The target is a DUF2004 domain-containing protein from Paenibacillus.

Target sequence: MTLFEELVNLLGNNVEIATIEGTEKLFQAFVEKYPVTRWGRIDWGVLKEKYETASIEGAAEIIDTKLKNSRLQKVNVLWNYSDAPSVQVELDQVINFIDDFITVGSDTWIVGLDFSFVIEFFHEGEITLGFLSL

Starting nanobody, numbered sequentially like the target: QVQLAESGGGLVQPGGSLRLSCSASGGIFILNEMGWYRQAPGKQRELVASISAGTSGTTNYADSVKGRFTISRDNVEKRVYLEMNNLKPEDTAVYYCNAFGPGGEYWGQGTQVTVSS

Predicted complex (target, then binder):
Amino acid sequence: MTLFEELVNLLGNNVEIATIEGTEKLFQAFVEKYPVTRWGRIDWGVLKEKYETASIEGAAEIIDTKLKNSRLQKVNVLWNYSDAPSVQVELDQVINFIDDFITVGSDTWIVGLDFSFVIEFFHEGEITLGFLSL
Amino acid sequence: QVQLAESGGGLVQPGGSLRLSCSASGGIFILNEMGWYRQAPGKQRELVASISAGTSGTTNYADSVKGRFTISRDNVEKRVYLEMNNLKPEDTAVYYCNAFGPGGEYWGQGTQVTVSS
Repeated sequence: MTLFEELVNLLGNNVEIATIEGTEKLFQAFVEKYPVTRWGRIDWGVLKEKYETASIEGAAEIIDTKLKNSRLQKVNVLWNYSDAPSVQVELDQVINFIDDFITVGSDTWIVGLDFSFVIEFFHEGEITLGFLSL
Repeated sequence: QVQLAESGGGLVQPGGSLRLSCSASGGIFILNEMGWYRQAPGKQRELVASISAGTSGTTNYADSVKGRFTISRDNVEKRVYLEMNNLKPEDTAVYYCNAFGPGGEYWGQGTQVTVSS
């Protein structure tokens, strides 16, 4: 059983799983909004509004402040792992099970449905949030 | 793991044209920088052209091929192309598709291009 399968089993009916084709389209839309470097991480040097934090709780605090939205909003989760399709899930579920989400792939991106924000968990341990002016 | 397969090589007369194609599988294609390299007998492998990850379409070319070669990518079909025009004998080499991105660097097996009368 893969770590992705374990995560899906843990979440049960709280997760929607994209198709492989849907995941590819989501990645295309993602990189159009958040340019990436040749190493496959967000090019944080070109984003105007970004924040670094040491913890997911810090990330959630920044989101609460910046977006004034509940953690019940849906997000897409993308992994740097080709065998894991993206999933759609409430942000609160991601926060509650963050260790299970970030182990599926080497890097994890949590992105708002409208792409207005992203949280990047990079394999070296950095946590960075970005916000787009819509 | 990214897997790459080249096609489109062959024999062509000087001044002729060829179009190379590279199909990619595995990995997350759009996150990879793609490129074409070549190696002539007795020489080191050299960059011919590269195209950035994502959708920006930023390209880079070796000086020896600028104006004659065009790299492009199709993110839907997961393919990279090299259109080679006004070919010269010095373009004779094995051409390799290259991917660089998450998980590292990957190479195809190569396709032979021979420019000769």

Every structure and outcome here came from a prediction model, and no binding was measured.

## Trial 1: positions 55 and 100

The binder mutations were Thr55→Ser in CDR2 and Phe100→Met in CDR3. Thr55 had rested against target Glu32, and Phe100 against target Arg38 and Trp39. Predicted binding was essentially unchanged, so the starting design remained the reference, the running best. Ser55 only grazed the target helix, while Met100 kept both of the ring's partners, suggesting that position 100 need not be aromatic.

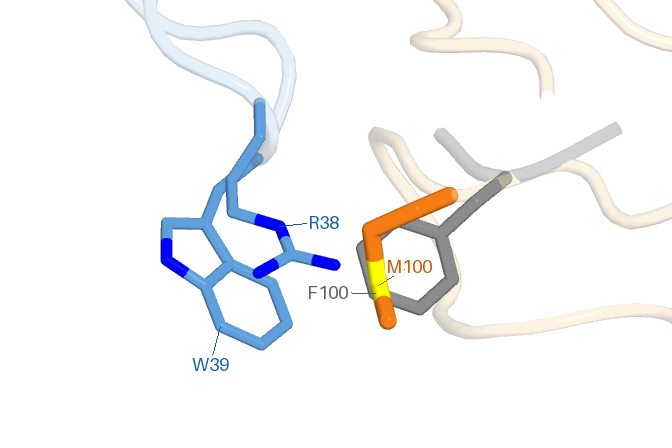
Phe100→Met beside target Arg38 and Trp39, with the old side chain gray, the new one orange and target residues blue. Throughout, dashed lines are the polar contacts of just the one model drawn; the description keeps to bonds found in a majority of the models.

## Trial 2: positions 27 and 28

Gly27→Ser and Ile28→Phe altered CDR1, where the glycine had brushed target Ser82 and the isoleucine had packed against target Phe27, Asn80 and Ser82. The variant was far inferior by the score. It had no reliable pose to inspect, but a rigid ring may have fitted poorly in the isoleucine's place.

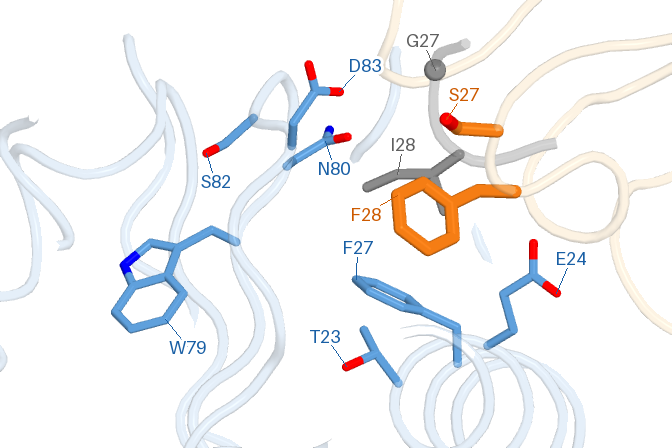
Ile28→Phe and Gly27→Ser near target Phe27, Asn80 and Ser82.

## Trial 3: positions 28 and 31

Ile28→Thr was paired with Leu31→Val. Besides Ile28's contacts around target Phe27, this involved Leu31's packing on target Val36. A large predicted loss followed, and the model could not place the binder with confidence. Both mutations shortened hydrophobic side chains, which perhaps left too little nonpolar surface to bury.

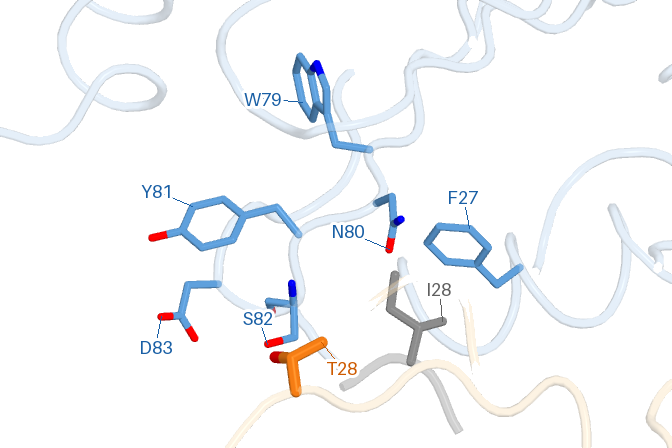
Ile28→Thr, overlaid on the reference pose, near target Phe27, Asn80 and Ser82.

## Trial 4: positions 100 and 102

Phe100→His and Pro102→Tyr changed CDR3. Phe100 had lain against target Arg38 and Trp39, and Pro102 against target Gly40 and Asn80. Predicted binding was much stronger, and this variant became the reference.

His100 retained only the Trp39 contact. Tyr102 packed against target Trp39, Gly40, Arg41, Phe122 and His123 and made a backbone hydrogen bond with Trp39. Unlike proline, tyrosine offers a backbone NH and a broad ring, either of which could have helped. Binder Glu33 also gained a hydrogen bond to target Trp39, and binder Leu31 traded target Val36 for Gly40.

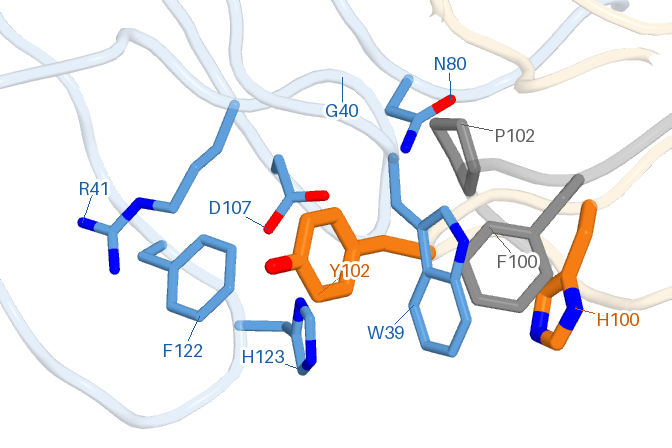
Pro102→Tyr and Phe100→His among target Trp39, Gly40, Arg41, Phe122 and His123.

## Trial 5: positions 27 and 103

Gly27→Tyr and Gly103→Ser replaced glycines that had only skimmed target Ser82 and Asn80, respectively. The pair brought a predicted gain and was carried forward.

Tyr27 lay across target Ile20, Thr23, Phe27, Asp83, Ala84 and Pro85, with a backbone hydrogen bond to Ser82. Ser103 packed on target Asn80, and binder Gln1 gained hydrogen bonds to target Ser82 and Asp83. The ring probably helped by covering a largely nonpolar patch between helix and loop, though the serine may have contributed too.

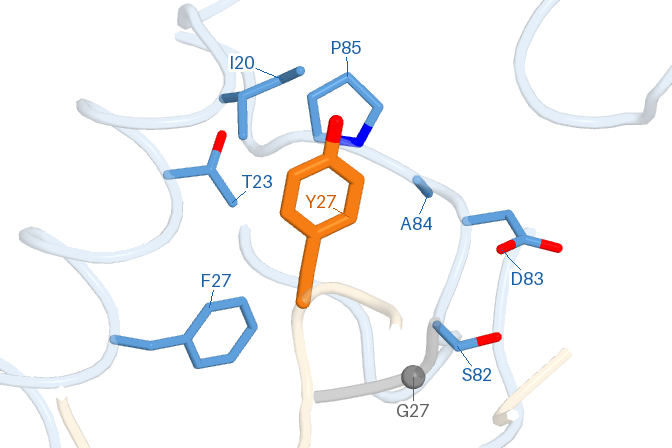
Gly27→Tyr near target Ile20, Phe27 and Pro85, with the old binder overlaid on the new pose.

## Trial 6: positions 27 and 28

Tyr27→Glu removed the ring from that patch, while Ile28→Val trimmed a residue touching target Phe27, Asn80, Tyr81 and Ser82. Predicted binding was far weaker, with no dependable pose. A carboxylate would plausibly be unwelcome beside nonpolar residues and target Asp83, and valine may have underfilled the neighboring site.

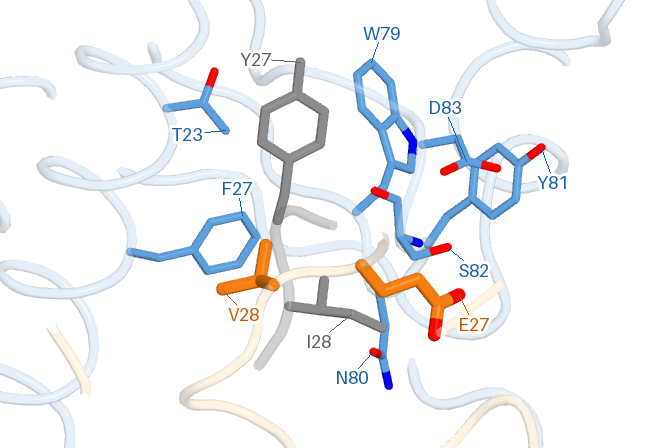
Tyr27→Glu and Ile28→Val, overlaid on the reference pose, near target Phe27, Ser82 and Asp83.

## Trial 7: positions 27 and 102

Tyr27→Gly and Tyr102→Ser removed the rings lying by target Phe27 and Trp39, respectively. By the score, the result was far inferior. Gly27 merely brushed target Ser82. Ser102 kept the backbone bond with target Trp39 and added hydrogen bonds to Asn80, Asp107 and His123, but packed only on Phe122. The extra polar contacts apparently could not make up for two lost rings.

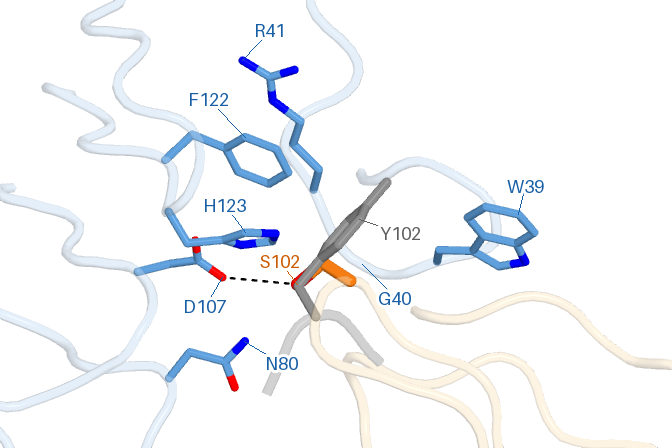
Tyr102→Ser near target Trp39, Asn80, Asp107, Phe122 and His123.

## Trial 8: positions 33 and 53

The mutations were Glu33→Gln and Ala53→Phe. Glu33 had formed a salt bridge with target Arg38 and a hydrogen bond to Trp39, while Ala53 had bonded backbone to backbone with Arg38. The predicted loss was large, and no convincing pose emerged. Neutralizing the charge or crowding the backbone pairing could each have been responsible.

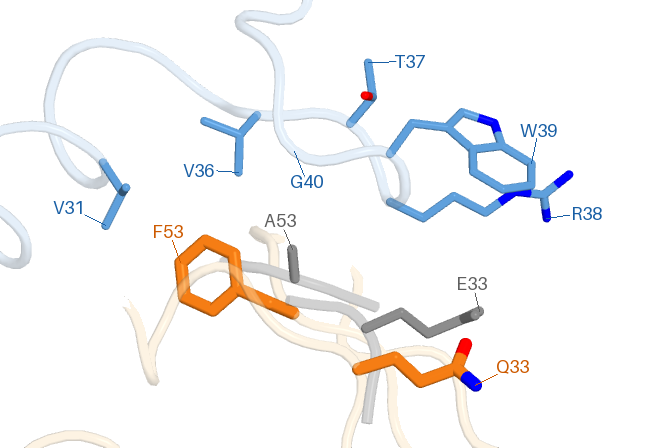
Ala53→Phe and Glu33→Gln beside target Arg38 and Trp39.

## Trial 9: positions 27 and 101

Tyr27→Ser accompanied Gly101→Asn. The tyrosine had spanned the patch around target Phe27, whereas the glycine had hardly met target Trp39. Predicted binding became much weaker. Ser27 packed only on target Thr23 and hydrogen-bonded to the Ser82 backbone. Asn101 bonded to target Asn80, but binder Tyr102 lost its backbone bond with target Trp39. Reduced packing and a disturbed CDR3 were both plausible causes.

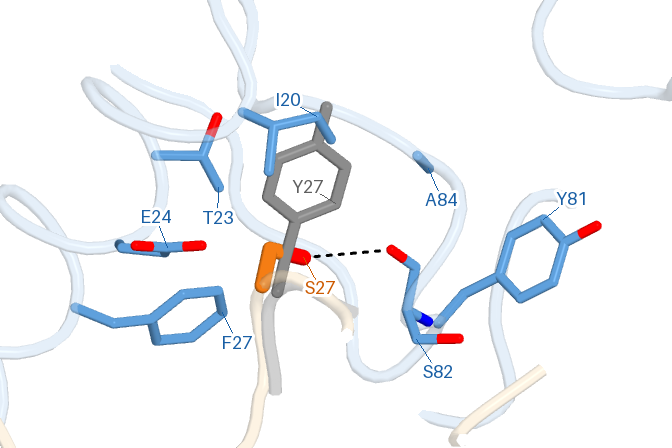
Tyr27→Ser near target Ile20, Thr23, Phe27 and Ser82.

## Trial 10: positions 55 and 102

Thr55→Pro changed a residue by then just grazing target Val31, and Tyr102→Trp enlarged the ring between target Trp39 and His123. This variant proved far inferior by the score. Pro55 packed on Val31, and Trp102 kept all the tyrosine's contacts except Gly40. Such similar contacts did not explain the drop, although proline might have strained CDR2.

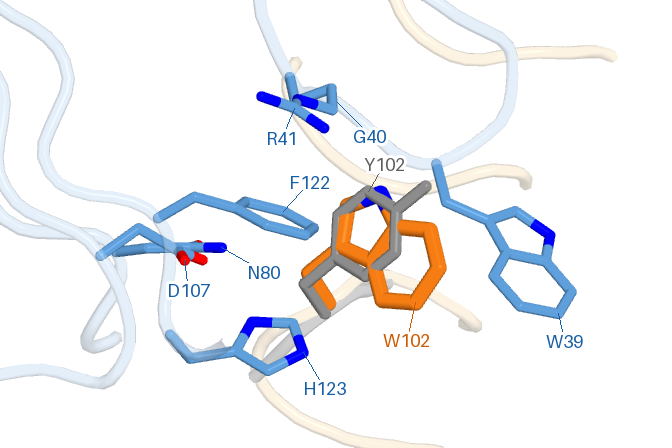
Tyr102→Trp among target Trp39, Gly40, Arg41, Phe122 and His123.

## Trial 11: positions 31 and 102

Leu31→Tyr and Tyr102→Val came together. Leu31 had nestled against target Phe27, Gly40 and Trp109, and Tyr102 against the Trp39 loop. The outcome was a large predicted loss without a trustworthy pose. Tyrosine may have been too bulky at 31, and valine too short at 102.

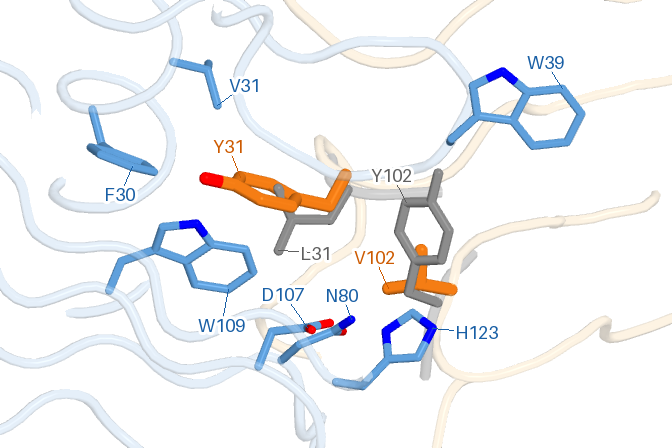
Tyr102→Val and Leu31→Tyr near target Trp39, Trp109 and His123.

## Trial 12: positions 31 and 103

Leu31→Phe put a ring in the site by target Trp109, and Ser103→Gly removed a side chain resting on target Asn80. Predicted binding was much weaker. Phe31 kept the leucine's partners and added target Phe30, Val31 and Val36, but binder Ile28 lost target Phe27, and Gly103 scarcely reached the surface. The ring may have displaced its neighbor, or the serine may have been missed.

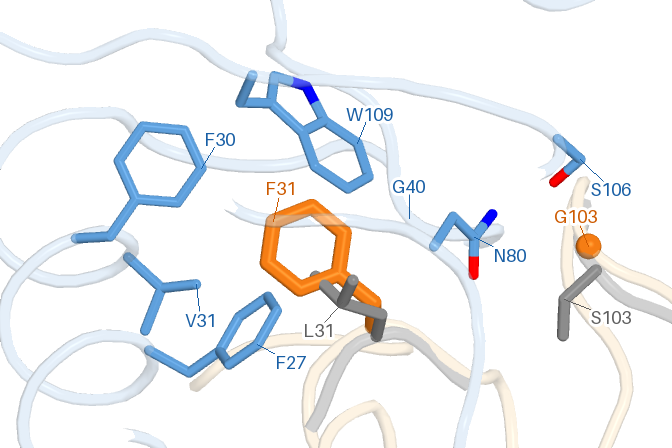
Leu31→Phe and Ser103→Gly near target Phe27, Phe30, Asn80 and Trp109.

## Trial 13: position 55

Thr55→Asn alone replaced a residue in faint contact with target Val31. The variant was superior by the score and became the reference. Asn55 hydrogen-bonded to target Glu32, so the likely benefit was an amide donor able to reach that acidic helix residue.

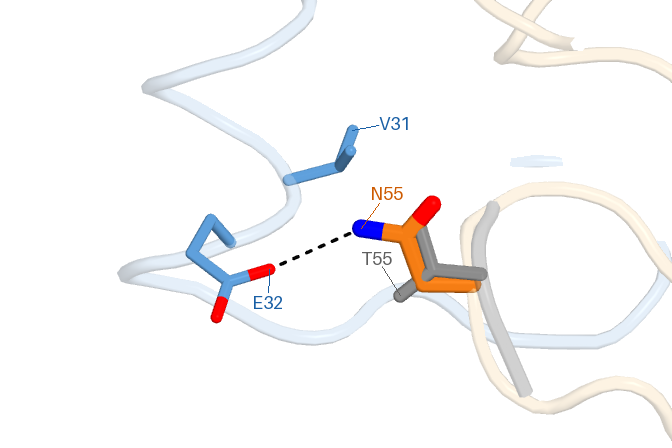
Thr55→Asn beside target Val31 and Glu32.

## Trial 14: position 102

Tyr102→Pro restored the starting residue in place of the ring that reached target Arg41, Phe122 and His123. On its own, it caused a large predicted loss. Pro102 touched only target Trp39, Gly40 and Asn80 and lacked the backbone bond with Trp39. This isolated the tyrosine's value, which probably came from both its packing and its backbone bond.

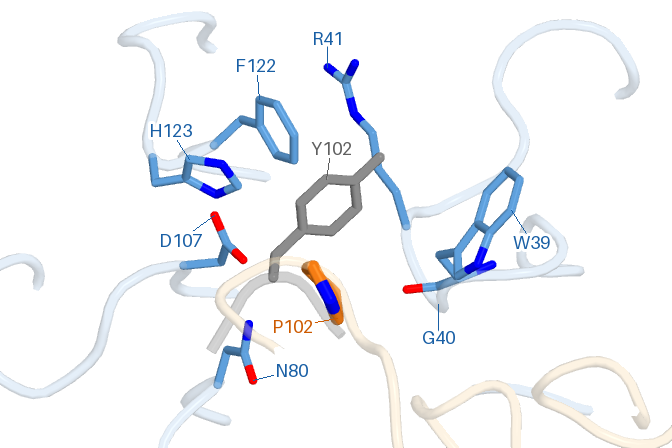
Tyr102→Pro near target Trp39, Gly40, Asn80, Phe122 and His123.

## Trial 15: positions 27 and 32

Tyr27→Gly stripped the ring from the patch around target Phe27, and Asn32→Leu changed a residue at the fringe of target Arg38. The design was far inferior by the score. Gly27 and Leu32 made only glancing contacts, while binder Gln1 and Tyr102 lost their backbone hydrogen bonds to the target. Leucine seemingly offered nothing to offset the missing ring.

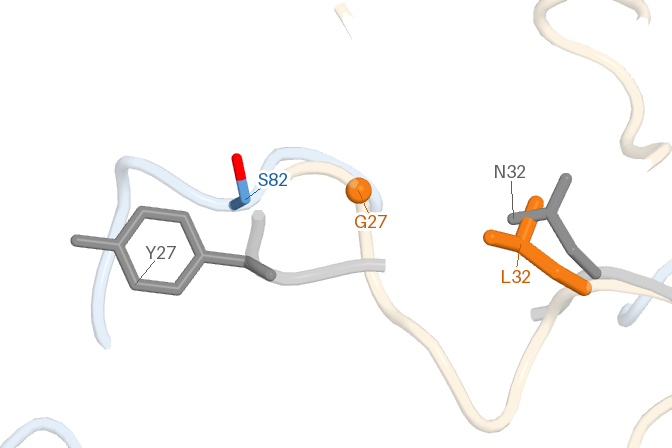
Tyr27→Gly and Asn32→Leu with target Ser82, the old binder overlaid on the new pose.

## Trial 16: positions 27 and 101

Tyr27→Val and Gly101→Leu replaced the same ring and the glycine near target Trp39. Predicted binding fell far below that of the reference. Valine only brushed target Ser82, leucine found no consistent partner, and binder Gln1 lost both its bonds to the target. Hydrophobicity without reach was probably insufficient at 27, though leucine could also have distorted CDR3.

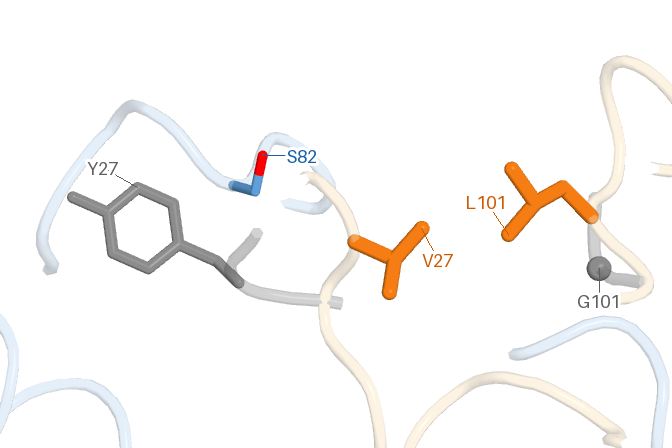
Tyr27→Val and Gly101→Leu with target Ser82, the old binder overlaid on the new pose.

## Trial 17: positions 31 and 52

Leu31→Asp and Ser52→Thr altered the leucine lodged against target Phe27, Gly40 and Trp109 and a serine lightly touching target Arg38. A large predicted loss resulted, and the pose was uncertain. Burying a charge among aromatic residues seemed the likelier cause, but the mutations were not separated.

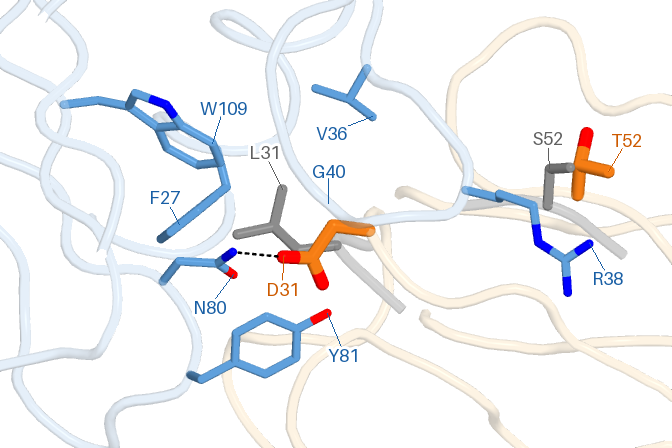
Leu31→Asp and Ser52→Thr near target Phe27, Arg38, Gly40 and Trp109.

## What the predictions favor

The best design came from trial 13 and carried Gly27→Tyr, Thr55→Asn, Phe100→His, Pro102→Tyr and Gly103→Ser. It was far superior to the start by the score, with a confidently modelled interface.

Final sequence: QVQLAESGGGLVQPGGSLRLSCSASGYIFILNEMGWYRQAPGKQRELVASISAGNSGTTNYADSVKGRFTISRDNVEKRVYLEMNNLKPEDTAVYYCNAHGYSGEYWGQGTQVTVSS

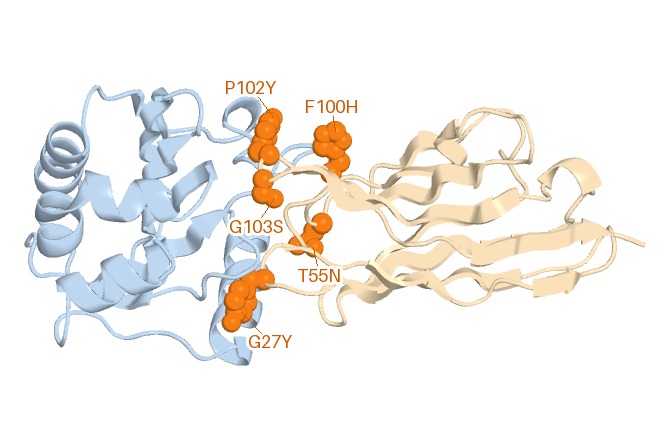
The final complex, with the target pale blue, the binder pale orange and side chains differing from the start as orange spheres.

The predictions favored two tyrosines on the binder: Tyr102 spanning target Trp39, Arg41, Phe122 and His123, and Tyr27 covering the patch formed by target Ile20, Phe27 and Pro85. Each combined broad packing with a backbone hydrogen bond. Medium-sized aliphatic residues, Ile28 and Leu31, suited the surface around target Phe27 and Trp109. Polar support came from binder Glu33 and Lys78, in salt bridges with target Arg38 and Glu24, and from Asn55 bonding to target Glu32.

The predictions argued against small or acidic residues at binder position 27, proline or small residues at 102, resizing 28 or 31, charge at 31, and replacing Gly101. Only Tyr102 and Asn55 were tested singly, so the other preferences are less certain. Extra contacts did not help when they came with the loss of established packing.